Q: The target is the bacterial protein ApaG: MNTAQLKLQQSIEVKVQPRYLPEHSNEELAEYTFAYTVRIANNSEQSVQLLARHWIITDGNNTIREVEGEGVVGQQPDIMPGESYSYSSGAILSTKTGTMEGSYKMRSFEGVDFNAIIEPFGLVHPNSLQ

The starting binder is a nanobody, numbered sequentially along its chain: QVQLVETGGGLVQAGGSLRLSCATSGFSLSLYNAGWYRQAPGKERELVASITYDGITNYADSVKGRFTISRDNAKNTISLEMNSLKPDDTAVYYCNIINIFSEGKQNWGQGTQVTVSS

Structure prediction before any mutation:
Amino acid sequence: MNTAQLKLQQSIEVKVQPRYLPEHSNEELAEYTFAYTVRIANNSEQSVQLLARHWIITDGNNTIREVEGEGVVGQQPDIMPGESYSYSSGAILSTKTGTMEGSYKMRSFEGVDFNAIIEPFGLVHPNSLQ
Amino acid sequence: QVQLVETGGGLVQAGGSLRLSCATSGFSLSLYNAGWYRQAPGKERELVASITYDGITNYADSVKGRFTISRDNAKNTISLEMNSLKPDDTAVYYCNIINIFSEGKQNWGQGTQVTVSS
């Protein structure tokens, strides 16, 4: 990873707010449903485009699955300097707790490909805090 | 089964306003991200505005401050209020929804024409 890629990577802030959806879960079948809203902020001086996503999902039994795909929610948004883009998606775990992390593949207006990092965050059923 | 119907398009003079509406009779929109897109002749379809299932909005730079996207989950509608219209806003406008658990499955309306005369 070169200096330009590192500078761009560090300029993209990814924040995620998860939420448990009790009315869309089935505890008898161990189906714990979460929504998460992602905000991607471009603090660089260039426009960037989100091209692809890569999610690593680890459940409470340490079972790992990965999700990859082009775009997010059918979009490959351009995010201007100083602006942000937000979207929501969901995940179903077979355990009451888990984590998600990953990256977005991005391309700057000048044609530099880089990754925006998604720091690990928890998916936690409310009763698991006991 | 999801069916989307756009309404509210038409001819309007520059500086005028329109309100587009997108409705479904298939089922609840409460777990859907939604958006309005437009396509002018000879151009690619572009995102105009989007709204997450929980109400967070995004806007294209060209429409910021002039357009407002909103949702009413009780009425299963997504709306686009368009103010200060310009001839460059002339396009077919499409509603799109995507279930938050099915990111690859897009559901499009048939589109409504918006024409802004100078």

Where do they meet?

A: On a β-sheet surface of ApaG, including the strand around Tyr85 to Ile92, with nearby loops carrying His24 and Val73 to Gln75. All structures and changes in binding here are computed, not measured.

Q: The first round is Leu31→Lys + Thr52→Asn + Asn58→Arg in the binder. Leu31 rests on target His24, Thr52 on target Ser86 and Tyr87, and Asn58 lies against target Tyr85 while hydrogen-bonding to the Ser86 backbone. What happens?

A: The predicted effect is strongly negative, with no reliable binding arrangement. Long, charged side chains may fit these close contacts poorly, but no replacement can be singled out.

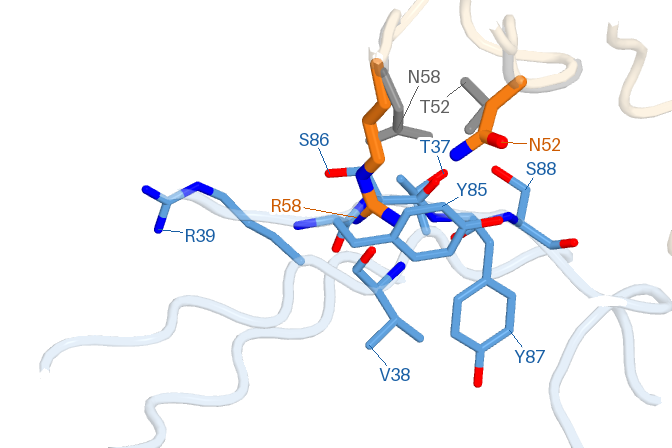
Asn58→Arg and Thr52→Asn near target Tyr85 to Ser88, with old side chains gray, new ones orange and target residues blue. The close-ups each come from a single predicted structure, whose polar contacts are dashed; only those that persist from model to model count as bonds in the text.

Q: And Leu31→Lys + Phe101→Trp? Besides the leucine's contact with target His24, this involves Phe101, which covers target Thr33, Gly90 and Ala91.

A: Again the predicted effect is strongly negative, and the binder's placement is uncertain. Tryptophan may be too large, or the lysine shared with the previous round may be responsible.

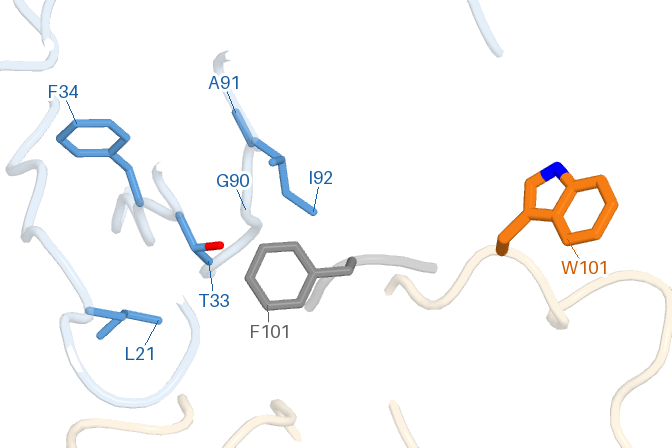
Phe101→Trp beside target Thr33, Gly90 and Ala91.

Q: Next is Ser50→Lys + Asp54→Ser + Glu103→His. Ser50 grazes target Tyr85, Asp54 hydrogen-bonds to target Thr37, and Glu103 brushes target Arg53.

A: These have a large negative predicted effect and leave no dependable complex. Trading two acids for neutral residues and adding a lysine may be unfavorable on a surface bearing arginines.

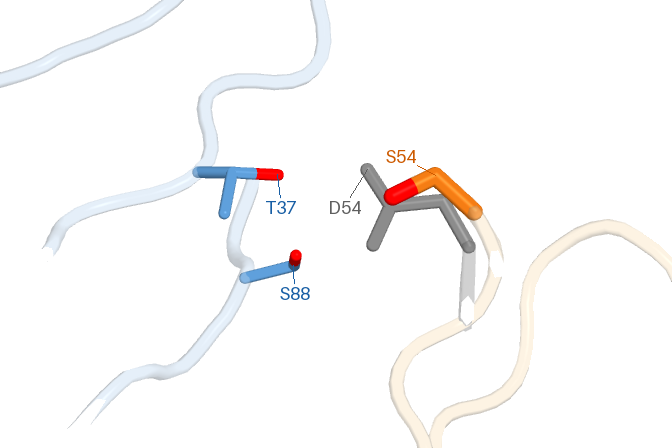
Asp54→Ser near target Thr37 and Ser88.

Q: What about Leu31→Met + Asn33→Leu + Asp54→Leu? The old residues respectively touch target His24, hydrogen-bond to the target's Ser88 backbone, and hydrogen-bond to its Thr37.

A: The predicted effect is sharply negative, and no convincing fit emerges. Leucine side chains cannot make those hydrogen bonds, which is a plausible cause.

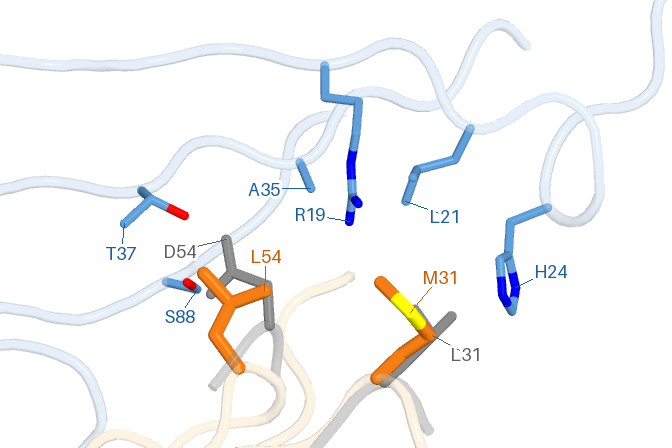
Leu31→Met and Asp54→Leu with target His24, Thr37 and Ser88.

Q: In Ser50→Gly + Gln106→Asp, the serine only skims target Tyr85 and the glutamine target Gly74. How does that fare?

A: Its predicted effect is strongly negative. Neither new residue keeps a stable contact, though losing such faint ones hardly explains so large a drop.

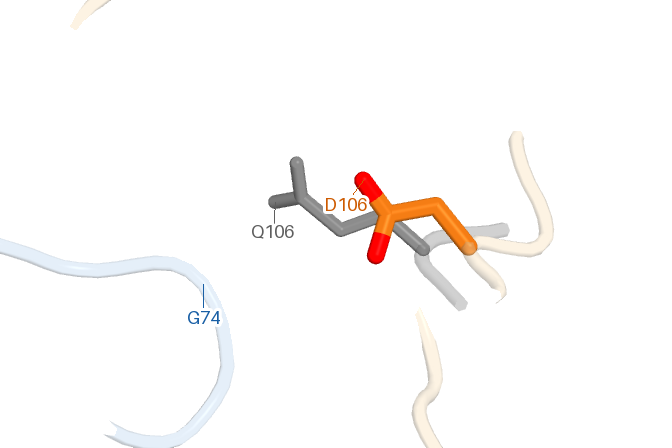
Gln106→Asp near target Gly74.

Q: Then comes Tyr53→Gly + Ile56→Ser. Tyr53 lies over target Ala35 and Ser88, and Ile56 against target Ser86.

A: Here the predicted effect is positive, and both replacements enter the running best. Gly53 lightly meets target Arg19 and Ser88, Ser56 lightly meets target Thr37 and Ser86, and binder Thr52 gains contact with Thr37. Removing bulk may let the CDR2 loop settle differently.

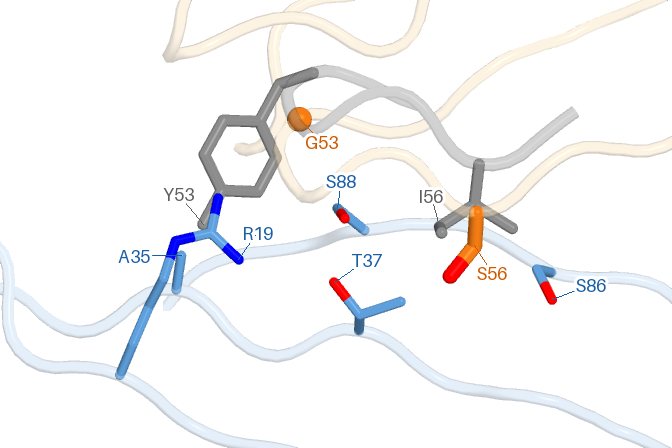
Tyr53→Gly and Ile56→Ser among target Arg19, Ala35, Thr37, Ser86 and Ser88.

Q: On that design, what of Ser30→Arg + Gly53→Phe + Ser56→Ile? Ser30 grazes target Arg19 and His24, and the other two have just those light contacts.

A: The predicted effect is positive, making this the running best. Arg30 forms a salt bridge with target Glu23 and a hydrogen bond to His24. Phe53 covers target Ala35 and Ser88, while Ile56 lies on target Ser86 and Tyr87. Binder Tyr37 switches its hydrogen bond from target Gln75 to the Gly74 backbone, and binder Leu47 and Ser50 now engage Gln75.

Since bulk returns, small size cannot be a general requirement here. Phenylalanine may suit the spot better than tyrosine, but Arg30 could also explain the gain.

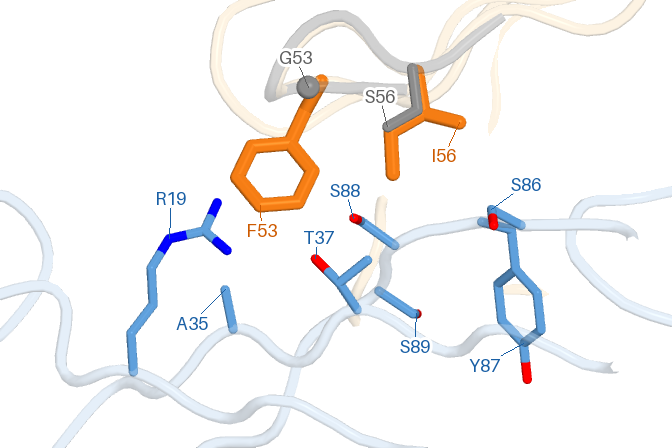
Gly53→Phe and Ser56→Ile against target Ala35, Ser86, Tyr87 and Ser88.

Q: Now Asn33→Lys + Asn58→Thr + Phe101→Tyr. The asparagines hydrogen-bond to the target backbone at Ser88 and Ser86, Asn58 also touches target Tyr85, and Phe101 spans target Thr33 and Gly90 to Ile92.

A: A large negative effect is predicted, without a trustworthy docked position. Bonds to a strand's backbone need precise geometry, which lysine and threonine may not reproduce.

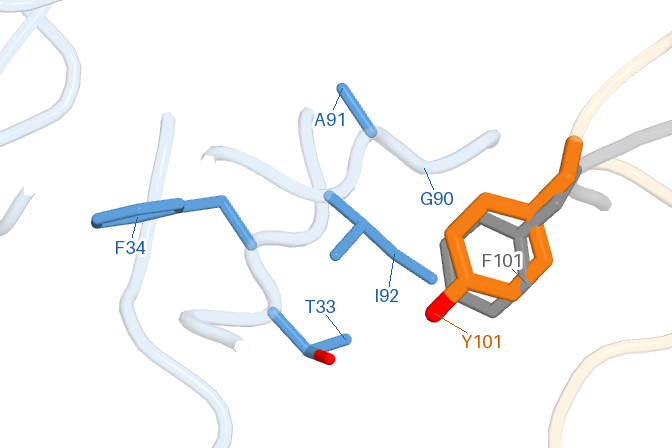
Phe101→Tyr beside target Thr33 and Gly90 to Ile92.

Q: How about Thr52→Asn + Ile100→Lys + Glu103→Gln? Thr52 touches target Tyr87. Ile100 rests on target Ser89 and Gly90, its backbone bonding to Ser89. Glu103 pairs with target Arg53 and hydrogen-bonds to Ser89.

A: The predicted effect is heavily negative, and the complex is poorly defined. Removing an acid and adding a base near target Arg53 probably hurts, although Asn52 also features in an earlier loss.

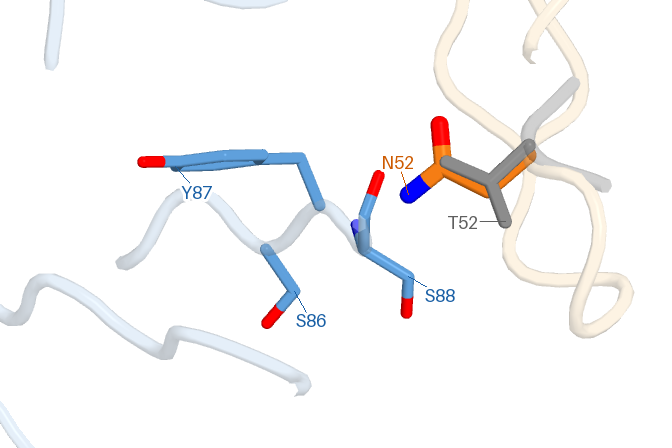
Thr52→Asn near target Ser86, Tyr87 and Ser88.

Q: And Leu29→Ile + Arg30→Asn + Gly104→Asp? Leu29 and Gly104 have no lasting target contact, while Arg30 binds target Glu23 and His24.

A: This has a positive predicted effect, and all three join the running best. Ile29 and Asn30 make no stable contact, but Asp104 forms a salt bridge with target Arg53, and binder Glu103 now also lies against that arginine. The added acid is the likeliest contributor, and Arg30's contacts appear dispensable.

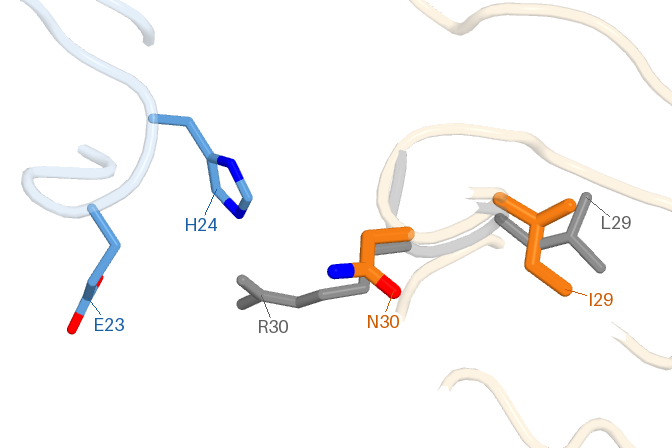
Arg30→Asn and Leu29→Ile near target Glu23 and His24.

Q: What follows from Ser28→Thr + Glu103→Gly + Asp104→Gly? Ser28 has no regular contact. Both acids pair with target Arg53, and Glu103 also bonds to target Ser89.

A: The predicted effect is negative. Gly103 makes a backbone hydrogen bond to target Arg53, Gly104 merely grazes it, and Thr28 stays uninvolved. Losing the charge pairing is the probable cost.

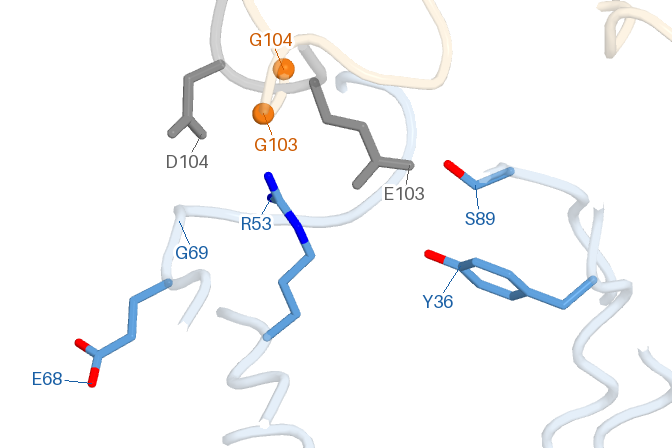
Glu103→Gly and Asp104→Gly near target Arg53 and Ser89.

Q: Take Ser50→Ile + Phe53→Glu + Glu103→Asp. Ser50 hydrogen-bonds to target Gln75, Phe53 covers target Ala35, Ser88 and Ser89, and Glu103 holds target Arg53 and Ser89.

A: The predicted effect is strongly negative. The binder shifts, with Ile50 against target Tyr85 and Glu53 paired with target Arg19. Asp103 keeps the bridge to target Arg53 and meets Val73 and Gly74 instead of Ser89. The new salt bridge apparently cannot offset the lost ring contact and rearranged hydrogen bonds.

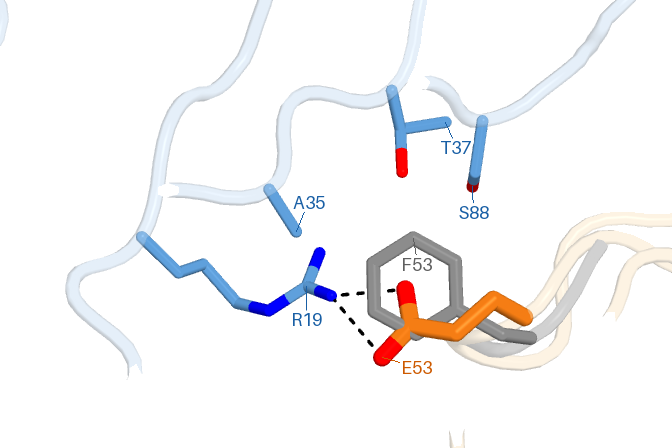
Phe53→Glu among target Arg19, Ala35, Thr37 and Ser88.

Q: What about Ile56→Met + Ile98→Leu + Asp104→Glu? Ile56 lies on target Ser86 and Tyr87, Ile98 on target Val73, and Asp104 pairs with target Arg53.

A: Together they have a large negative predicted effect. Met56 and Leu98 keep the same partners, but Glu104 loses the salt bridge, and binder Tyr37 and Thr52 lose their contacts with target Gly74 and Tyr87. Removing both acids costs less, so altered hydrophobic shape may contribute too.

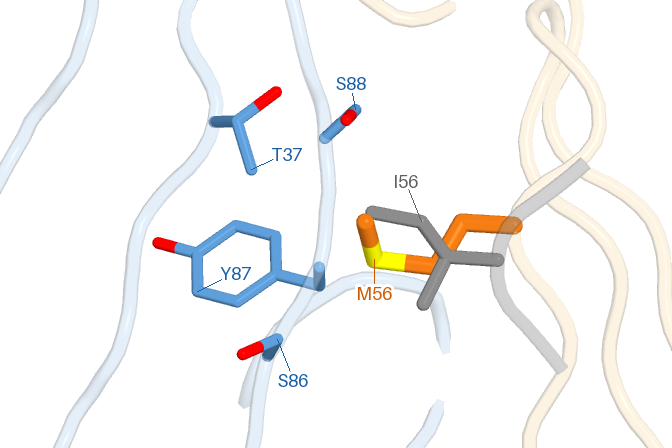
Ile56→Met beside target Ser86 and Tyr87.

Q: Next, Asp54→Asn + Ile100→His + Glu103→Tyr. Asp54 now pairs with target Arg19 and hydrogen-bonds to Ser88. Ile100 sits on target Ser89 and Gly90, and Glu103 engages target Arg53 and Ser89.

A: The predicted effect is steeply negative, with no credible placement. Both target arginines lose an acidic partner, and the new rings may crowd the strand.

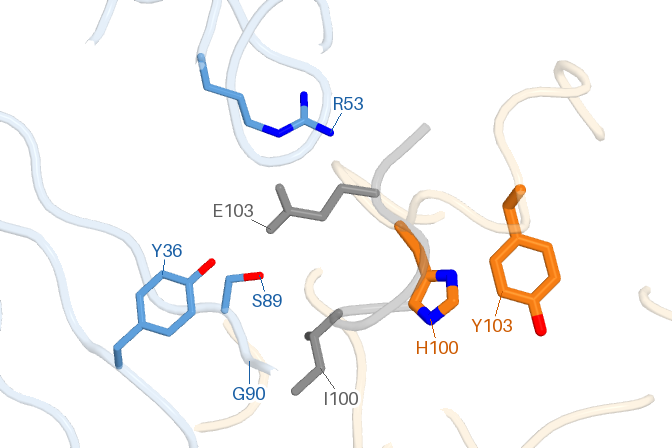
Ile100→His and Glu103→Tyr near target Arg53, Ser89 and Gly90.

Q: And Leu31→Thr + Ile100→Val + Asp104→Asn, where the old residues meet target His24, target Ser89 and Gly90, and target Arg53, respectively?

A: A strongly negative effect is predicted. Thr31 and Val100 touch the same residues, but the backbone bond to target Ser89 disappears. Asn104 offers target Arg53 only a hydrogen bond, and binder Glu103 no longer lies against it. Several modest losses may add up.

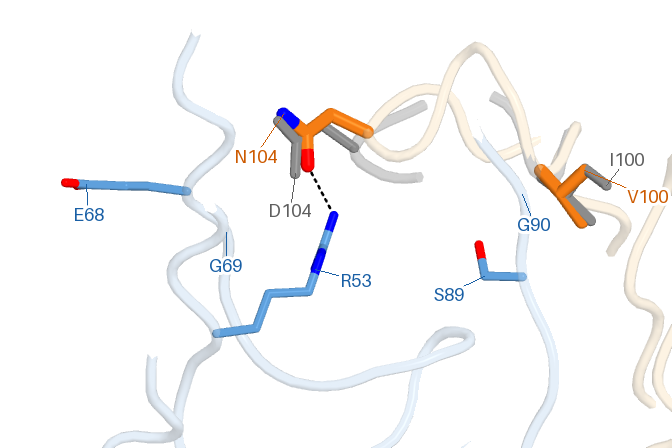
Ile100→Val and Asp104→Asn with target Arg53, Ser89 and Gly90.

Q: In Asn30→Gly + Thr52→Asp, the asparagine has no lasting contact and the threonine rests on target Tyr87 and Ser88. The result?

A: The predicted effect is strongly negative. Gly30 makes no stable contact, while Asp52 gives up target Tyr87 and hydrogen-bonds to Ser88's side chain and backbone. Burying a charge close to binder Asp54 may cost more than those bonds return, or glycine may loosen CDR1.

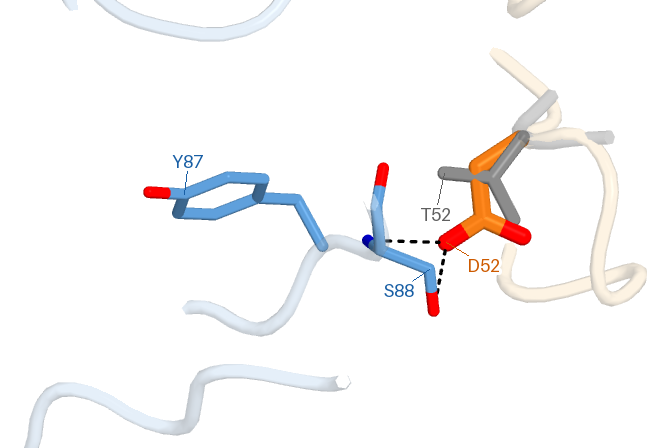
Thr52→Asp beside target Tyr87 and Ser88.

Q: What of Leu31→Val + Phe101→Tyr? Leu31 touches target His24, and Phe101 covers target Thr33 and Gly90 to Ile92.

A: For this pair the predicted effect is negative. Both keep their partners, binder Ile100 gains a backbone bond to target Gly90, and binder Phe53 loses target Ser89. The contacts give no clear reason. Still, the complex holds, suggesting Tyr101 alone does not explain the earlier loss of a defined fit.

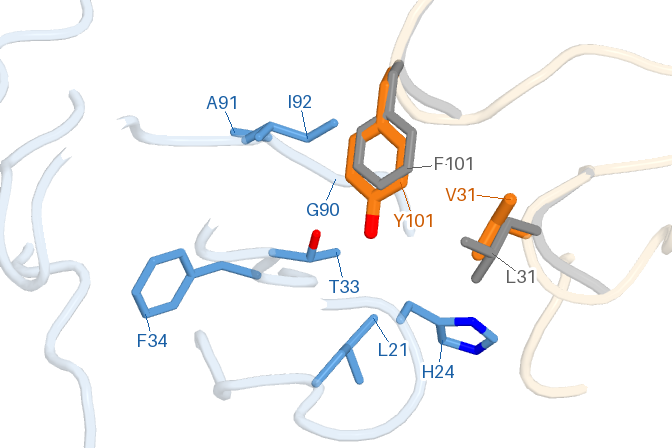
Phe101→Tyr and Leu31→Val with target His24, Thr33 and Gly90 to Ile92.

Q: And Asp54→Glu + Ile100→Phe? Asp54 binds target Arg19 and Ser88, and Ile100 sits on target Ser89 and Gly90.

A: The predicted effect is strongly negative, and the binder finds no reliable position. Charge and hydrophobicity are preserved, so the extra length or bulk is the likely problem.

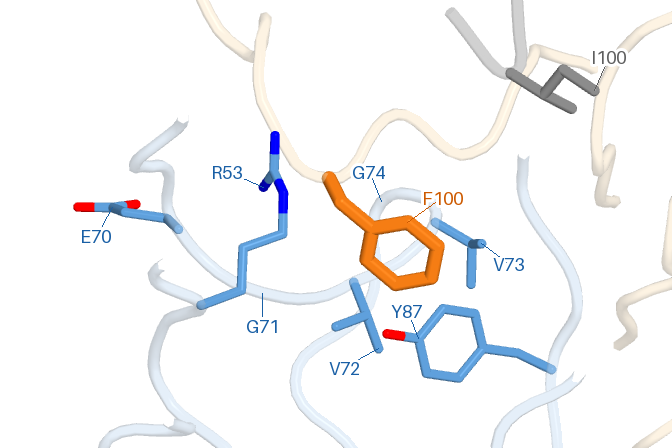
Ile100→Phe near target Arg53, Val73 and Tyr87.

Q: Which design is best overall, and what does this target want?

A: It carries Leu29→Ile + Ser30→Asn + Tyr53→Phe + Gly104→Asp relative to the start, and is predicted to bind far better, with a confidently modelled interface: QVQLVETGGGLVQAGGSLRLSCATSGFSINLYNAGWYRQAPGKERELVASITFDGITNYADSVKGRFTISRDNAKNTISLEMNSLKPDDTAVYYCNIINIFSEDKQNWGQGTQVTVSS

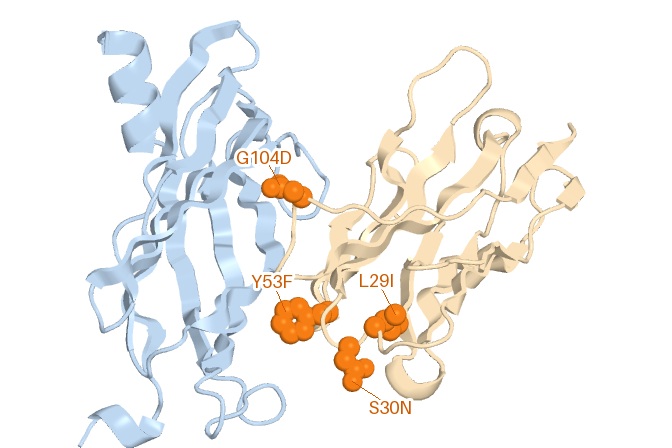
The final complex, with the target pale blue, the binder pale orange and side chains differing from the start as orange spheres.

A: The predictions favor close, mostly hydrophobic contact along the target's Ser86 to Ile92 strand, from binder Thr52, Phe53, Ile56, Ile100 and Phe101. Beside it, binder Leu31 meets target His24, and binder Ile98 meets target Val73. Small polar side chains supply hydrogen bonds: binder Asn33 and Asn58 to the strand's backbone, and binder Ser50 to target Gln75.

They also favor acids facing the target's arginines, with binder Asp54 at Arg19, and binder Glu103 and Asp104 at Arg53. They disfavor adding lysines at the interface, removing those acids or changing their length, enlarging binder residue 100, and putting charge at binder positions 52 or 53. Because every round combines replacements, these preferences for individual positions remain inferences.